Minibinder design against an AraC effector-binding domain

The target was an AraC effector-binding domain-containing protein from the Terrabacteria group.

Target sequence: MTNEPRVADRPSTAYVAVTRSVPMSGLAGVADEIPRVIQQADRLGLAPAGPPFFRYVVIDMARELVVEAGVPLAEIVPTGTDLGDLEAGVLPAGRYATVVHTGHPDTLEGATGRLLRWAADAGLSFDVRPSDRGDVWGCRLESYLTDPRVEPDLSRWETELAFRLADDPS

Starting binder sequence: MSKEELINYIISLAFKNKSPISGAYAYAEFEKLSLSELEKIAKKVEEAFKKGEDLDLKEILKILE

Co-folded model of the target and the binder:
């Protein structure tokens, strides 16, 4: 993948996750759940199809974030599977504005801003709607490509941003 | 305005178009500050926001130096 923003078509993708509604002060605790979600998926025999991610469902930077911490799956979860506290879902198919950021996570703010500006400059609209609880995103992903157990140097970490674009109104 | 409300306000302006994870890192740093220090930061962040200027966390923390 290149470090340049681009549009990519993505298929529907099965996943399992936990959903949390937290203020900004609680977001770090949601990140701590990612290893547990991966481990539980493994115990259930669910085959991963990619890196773990945050999916931001609702963003209100001043008050509350609704976030899913999850892992994509190779196949849809069989009906009747006892997921415990995990939830099964499907990441929607569509066009996504994407970029891969290399660097310490505290530098991710620049990559996010650049992706948003790049899409606006290209005349693209995101799949997002305002609400009284914040902005509701169709699918806004931060995927953590680097395994912290193998790469302790945060400056080498890679994070993929993938934000679903609005369907063409045509 | 409570300290938590003031911190969230600063983040909502300075991190509006950024990753929420970056906001969480900023929250942890701002929580260490006094209300007086946060009020000084809020004024500068409001000024930058009105001008369309982008300040990162390091630049924001240097306001207090």
């Amino acid at each position: 993948m290149t470090n340049e923003p681009r549009v990519a078509d993505r298929p529907s993708t099965a996943y399992v996750a936990v959903t949390r509604s937290v203020p900004m002060s609680g977001l770090a605790g949601v990140a701590d759940e990612i290893p547990r979600v991966i481990q539980q998926a493994d115990r259930l025999g669910l085959a991963p199809a990619g890196p773990p991610f945050f999916r931001y469902v609702v963003i209100d930077m001043a008050r509350e974030l609704v976030v899913e911490a999850g892992v994509p799956l190779a196949e849809i979860v069989p009906t009747g599977t006892d997921l415990g506290d995990l939830e099964a879902g499907v990441l929607p198919a569509g066009r996504y504005a994407t970029v891969v950021h290399t660097g310490h996570p505290d530098t991710l703010e620049g990559a996010t801003g650049r992706l948003l500006r790049w899409a606006a400059d290209a005349g693209l609209s995101f799949d997002v709607r305002p609400s009284d609880r914040g902005d509701v995103w169709g699918c806004r992903l931060e995927s953590y490509l680097t395994d912290p157990r193998v790469e302790p140097d945060l400056s080498r970490w890679e994070t993929e941003l993938a934000f679903r674009l609005a369907d063409d109104p045509s | 305005m409570s300290k938590e409300e003031l911190i969230n306000y600063i983040i909502s302006l300075a991190f509006k178009n950024k990753s929420p994870i970056s906001g969480a890192y900023a929250y942890a740093e701002f929580e260490k500050l006094s209300l007086s220090e946060l009020e000084k930061i809020a004024k500068k962040v409001e000024e930058a926001f009105k001008k369309g200027e982008d300040l990162d966390l390091k630049e924001i923390l240097k306001i207090l130096e």

All structures and binding outcomes here were computed from modelled complexes, and none was measured.

1. The first candidate replaced F with K at binder position 15, and predicted binding was greatly reduced. In the parent sequence, the best design so far, this loop residue only grazed target M61 and E109. With lysine, the binder could not be placed reliably. Such light contact hardly explained the loss, though the ring may have supported the loop's shape.

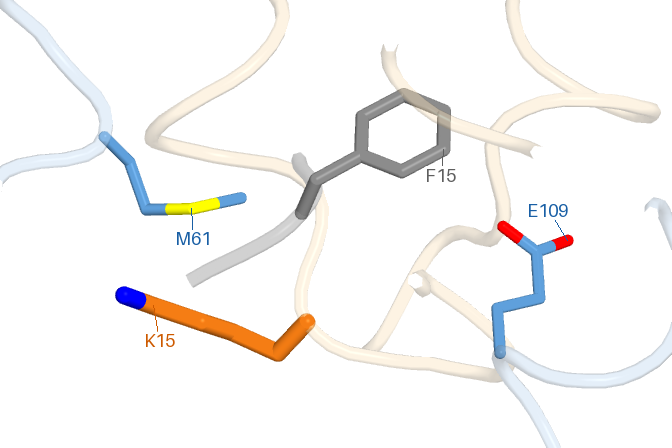
F to K at position 15, overlaid on the parent pose near target M61 and E109, with the old side chain gray, the new one orange and target residues blue. The close-ups each come from a single predicted structure, whose polar contacts are dashed; only those that persist from model to model count as bonds in the text.

2. Replacing A with L at position 14 scored below the parent sequence. This alanine in the binder's first helix had no consistent contact with the target, yet leucine left the pose uncertain. The larger side chain may have crowded the binder's own fold.

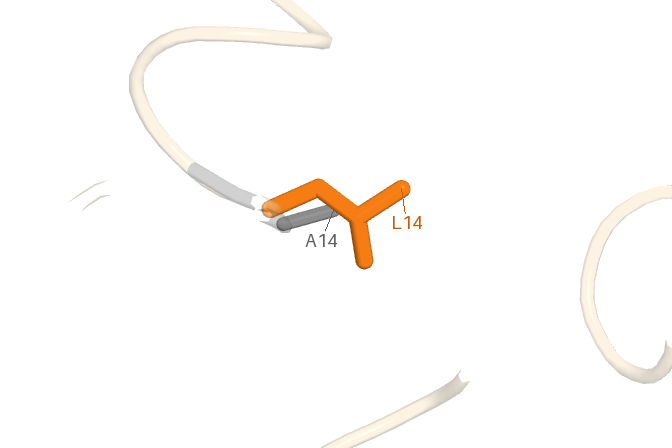
A to L at position 14, with no target residue near enough to draw.

3. The replacement of Y with D at position 27 was strongly disfavored by the calculation. From the binder's second helix, the tyrosine had rested against target M24 and S25. Aspartate gave no dependable complex, perhaps because a short, charged group could not cover the same surface as a ring.

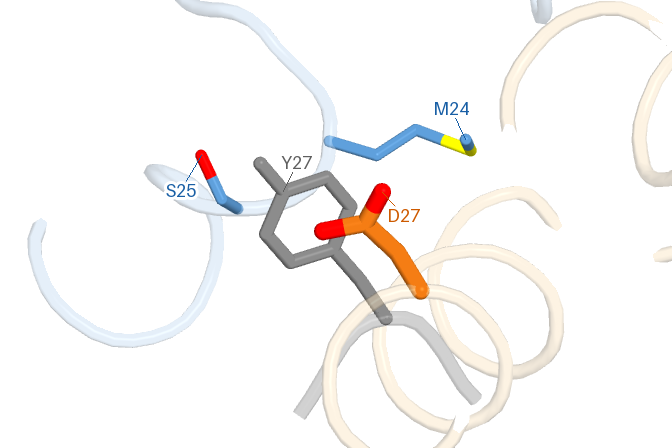
Y to D at position 27, beside target M24 and S25.

4. Changing G to A at position 23, in the second helix, was expected to reduce affinity. Glycine had just brushed target M24, whereas alanine packed against it. Binder K18 and S22 gained hydrogen bonds to target R140 and D106, respectively, and binder I21 reached target P105, but binder I11 lost its contact with M24. The added methyl group may have shifted the fit at a cost that the new contacts did not repay.

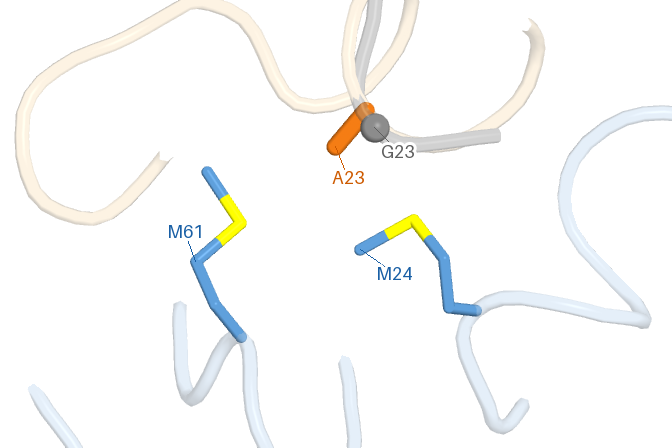
G to A at position 23, with target M24 and M61.

5. With S changed to F at position 22, the candidate ranked far worse. The serine, early in the second helix, had lain against target E109 and hydrogen-bonded to its backbone. Phenylalanine yielded no convincing pose. It had no hydroxyl to offer and was probably too bulky for so close an approach to the target's main chain.

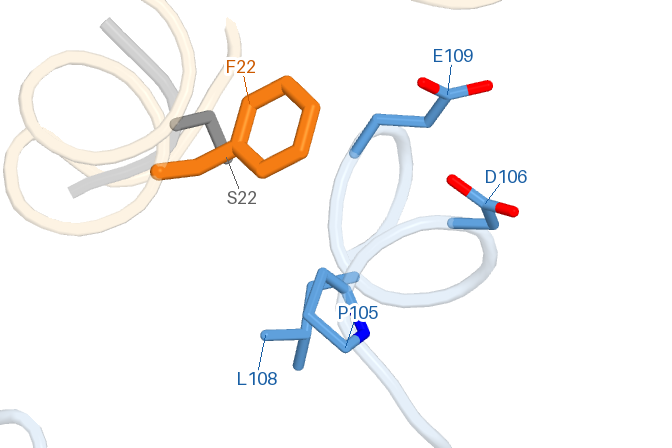
S to F at position 22, among target P105, D106, L108 and E109.

6. Predicted binding fell sharply when S was replaced with M at position 12. This serine in the first helix had sat against A62 in a target loop, and with methionine the model found no reliable arrangement. The long side chain may have held the two surfaces apart.

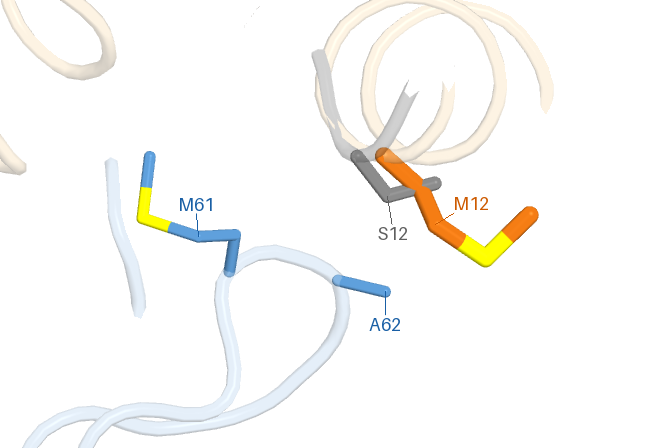
S to M at position 12, next to target M61 and A62.

7. The candidate with P changed to K at position 20 scored far below the parent sequence. At the start of the second helix, the proline had nestled among target Y56, I59, M61 and L65. The lysine version had no well-defined pose. A compact, nonpolar ring suited this hydrophobic patch, and lysine would probably have both buried a charge and loosened the backbone.

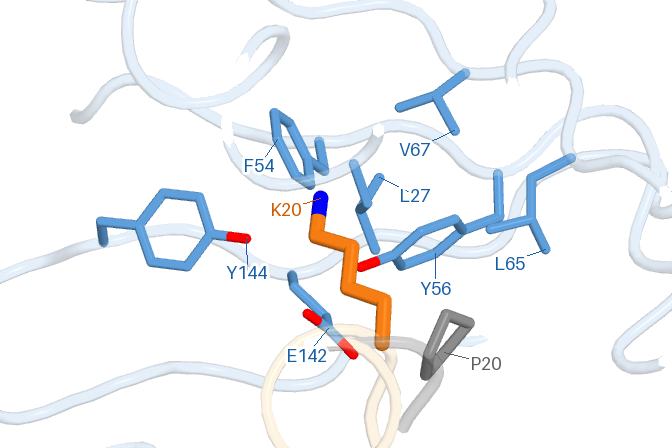
P to K at position 20, overlaid on the parent pose, with target residues including F54, Y56 and L65.

8. Replacing Y with M at position 27 was expected to reduce affinity greatly. The tyrosine's packing against target M24 and S25 gave way to an uncertain complex. Since methionine was uncharged, the earlier aspartate result was unlikely to be a matter of charge alone, and the ring's shape seemed relevant.

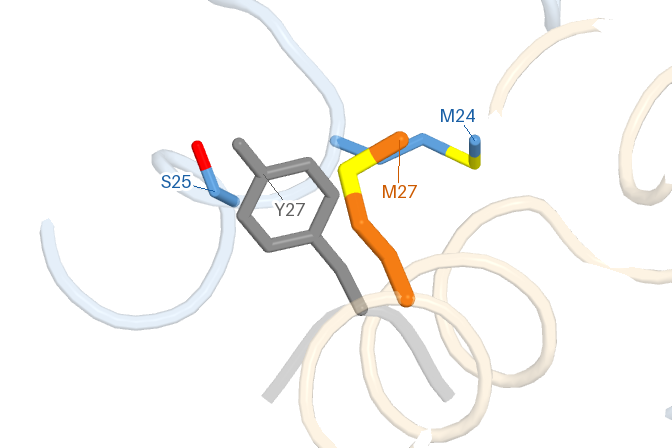
Y to M at position 27, beside target M24 and S25.

9. Changing L to E at position 57 greatly improved predicted binding, and this candidate became the parent sequence. The leucine, in the fourth helix, had only skimmed target E109, and the glutamate made no lasting target contact. Elsewhere, binder E4 gained a hydrogen bond to target S25, binder F15 settled against E109, and the backbone of binder K16 hydrogen-bonded to E109. Binder K18 lost its packing and salt bridge with E109, and binder S19 lost its hydrogen bond to target E142. The benefit appeared indirect, perhaps a reseating of the binder's loop, but the contacts did not reveal how glutamate caused it.

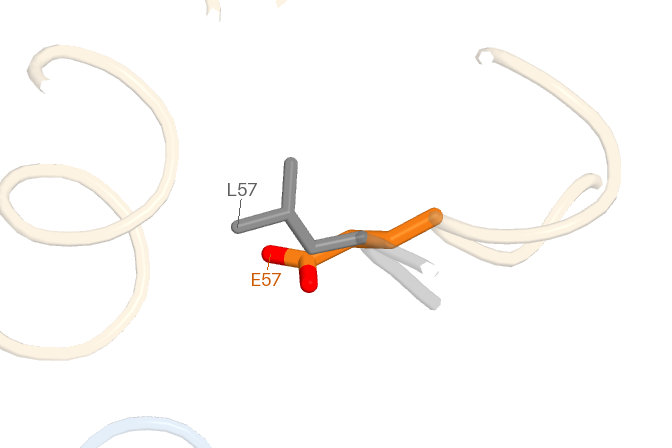
L to E at position 57, with no target residue near enough to draw.

10. Replacing N with D at position 17 ranked far worse than the new parent sequence. The asparagine in the binder's loop had packed against target E109, T112 and G113, with backbone hydrogen bonds to E109 and R140 and further hydrogen bonding to E109. Aspartate kept only glancing contact with target T112, G113 and L116. Binder F15 and K16 also lost their hold on E109, and binder K18 moved from target M61 onto E109, while binder S19 regained its bond to target E142. Repulsion between the aspartate and E109 plausibly displaced the loop.

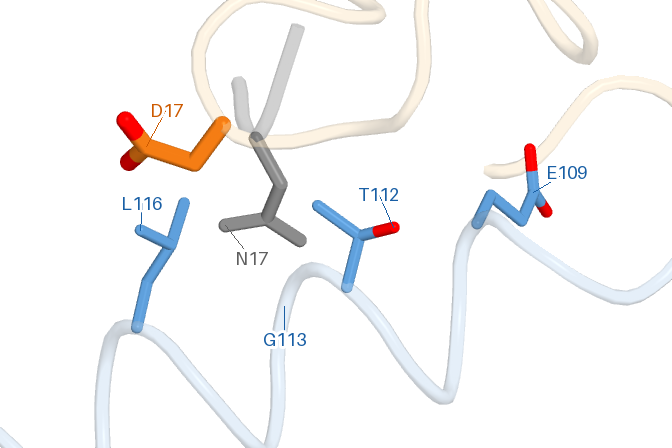
N to D at position 17, near target E109, T112, G113 and L116.

11. The replacement of N with A at position 17 was favored by the calculation, and was carried forward alongside E57. Alanine gave up asparagine's additional hydrogen bonding to target E109 and packed only against target T112, but it preserved the backbone bonds to E109 and R140. Binder N8 also gained contact with target M24. The useful interactions here apparently came from the main chain, which a small, neutral side chain left undisturbed.

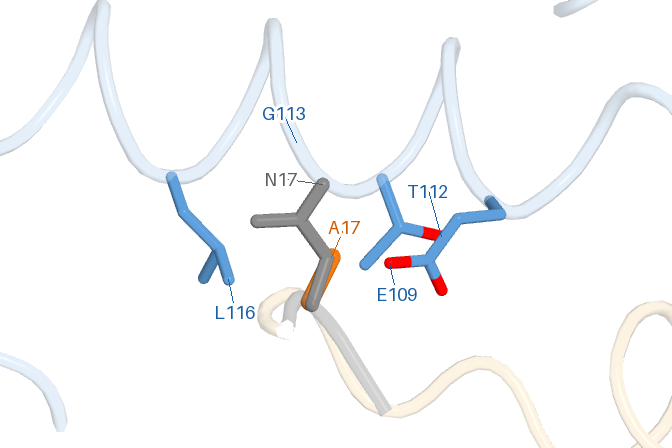
N to A at position 17, near target E109, T112, G113 and L116.

12. Changing K to R at position 18 greatly reduced predicted binding. In the current parent sequence, this loop lysine lay along target I59 and M61, formed a salt bridge with D135, and hydrogen-bonded through its backbone to E109 and R140. Arginine kept the charge but produced no trustworthy pose, suggesting that its broad guanidinium group did not fit where the slimmer lysine had.

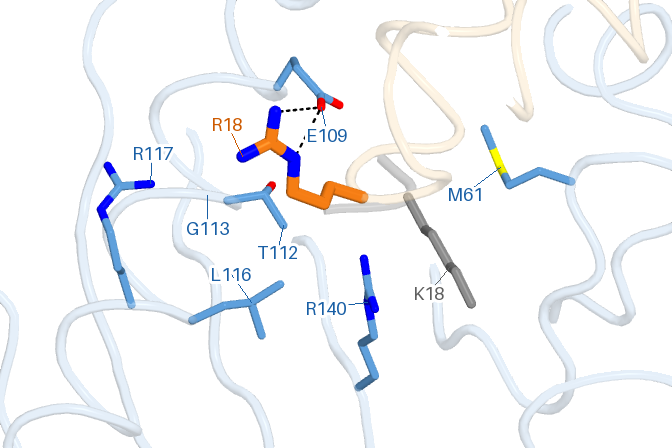
K to R at position 18, with target residues including M61, E109 and R140.

13. With I replaced by V at position 21, the candidate scored far below the parent sequence. From the second helix, isoleucine had reached target L27, F54, P105, L108 and Y144. Valine retained F54, P105 and L108 but fell short of L27 and Y144. Being just one carbon smaller, it probably left this hydrophobic pocket underfilled.

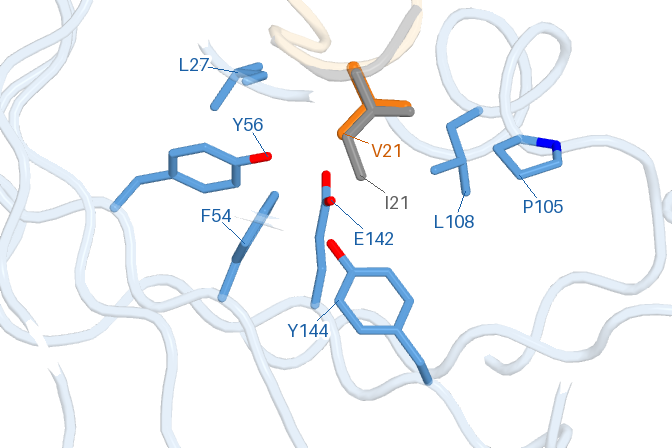
I to V at position 21, among target residues including L27, F54, P105, L108 and Y144.

14. Replacing A with M at position 17 was strongly disfavored in the calculation. Alanine had touched target T112 while its backbone bonded to E109 and R140, but methionine left the binder without a settled position. Taken with asparagine and aspartate, this suggested a tight site that tolerated neither a long side chain nor a negative charge.

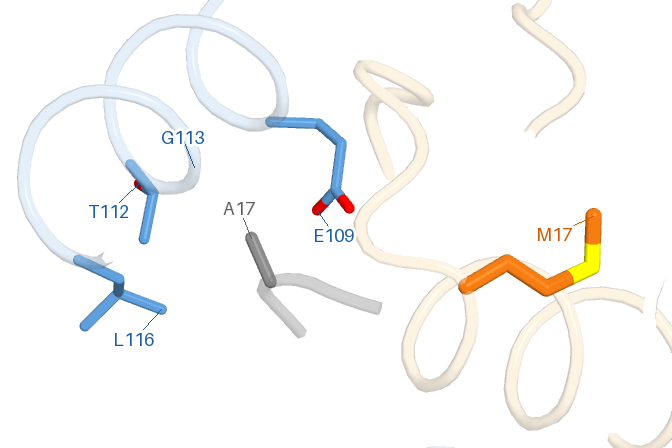
A to M at position 17, overlaid on the parent pose near target E109, T112, G113 and L116.

15. The change from Y to K at position 27 was expected to weaken affinity substantially. In this parent sequence the tyrosine packed against target S25, and with lysine no clear binding mode emerged. Like methionine, lysine offered length and flexibility, which apparently could not substitute for a flat ring.

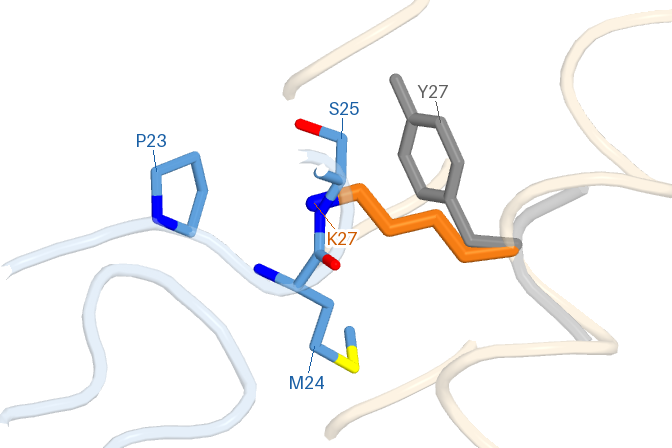
Y to K at position 27, overlaid on the parent pose near target P23, M24 and S25.

16. Changing Y to I at position 27 ranked far worse. Isoleucine kept tyrosine's contact with target S25 and added M24, while binder A17 reached target M61. However, binder E4 lost its hydrogen bond to S25, and binder N8 came away from target M24 and A62. The tyrosine may therefore have helped position the first helix, a role that would fit all the replacements tried here.

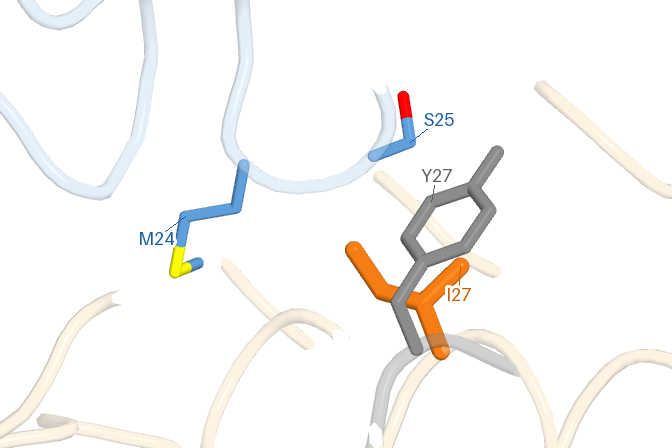
Y to I at position 27, beside target M24 and S25.

17. Predicted binding was much reduced by replacing E with H at position 4. The glutamate in the first helix had hydrogen-bonded to target S25, whereas histidine leaned on target P23. Farther away, binder A17 and K18 lost backbone bonds to target R140 and E109, respectively, and binder S19 lost contact with target L108. The carboxylate seemed to tether one end of the interface, helping the loop stay seated.

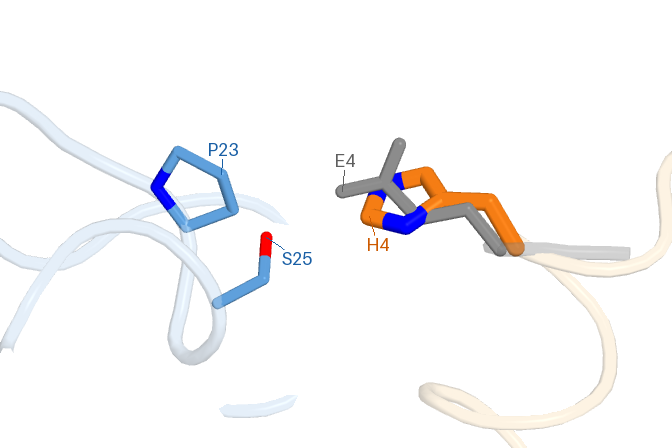
E to H at position 4, near target P23 and S25.

18. The candidate with Y changed to I at position 25 scored below the parent sequence. This tyrosine in the second helix had covered target H104, P105 and D106. Isoleucine kept P105 and D106 but missed H104, presumably because it lacked the ring's reach.

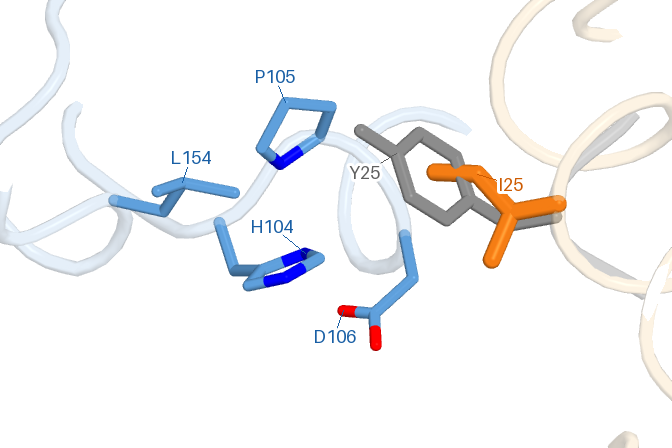
Y to I at position 25, with target H104, P105, D106 and L154.

19. Replacing Y with L at position 25 was disfavored by the calculation. Leucine also retained target P105 and D106 while losing H104, and binder I21 slipped away from target Y144. With either aliphatic side chain, hydrophobicity alone seemed insufficient to replace the tyrosine.

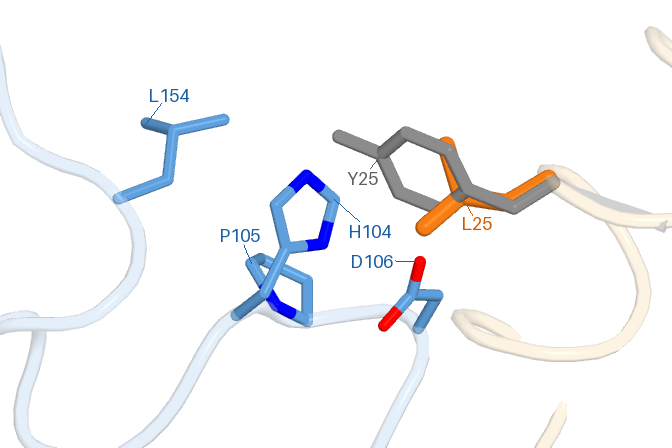
Y to L at position 25, with target H104, P105, D106 and L154.

The best design overall was candidate 11, which carried L to E at position 57 and N to A at position 17. It ranked far better than the starting binder, and its interface was predicted with confidence.

Final binder sequence: MSKEELINYIISLAFKAKSPISGAYAYAEFEKLSLSELEKIAKKVEEAFKKGEDLDEKEILKILE

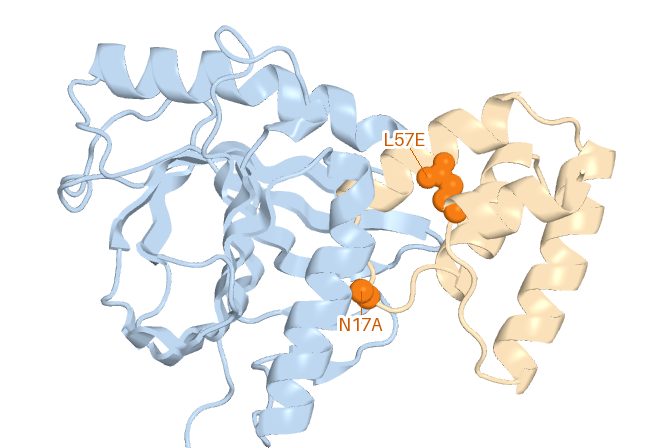
The final complex, with the target pale blue, the binder pale orange and the side chains that differ from the start shown as orange spheres.

For this target, the predictions favored a closely fitted loop leading into a hydrophobic anchor. Binder P20 lay against target Y56, I59, M61 and L65, while binder I21 filled the pocket lined by L27, F54, P105, L108 and Y144. The binder backbone from K16 to S19 hydrogen-bonded to target E109, with A17 and K18 also engaging R140. That loop did best with a small, neutral residue at 17, lysine at 18 to pair with target D135, and phenylalanine at 15. Serine at 22 supplied hydrogen bonds to the target backbone from close range.

Around this center, the calculation preferred tyrosine at binder positions 25 and 27, against target H104 to D106 and S25 respectively, and glutamate at 4 to bond with S25. Glutamate at 57 was favored without a steady target contact of its own. The changes to avoid, by these predictions, were added bulk at binder positions 12, 14, 17, 22 and 23, a negative charge at 17, arginine at 18, lysine at 15 or 20, a shorter side chain at 21, and the loss of either interface tyrosine.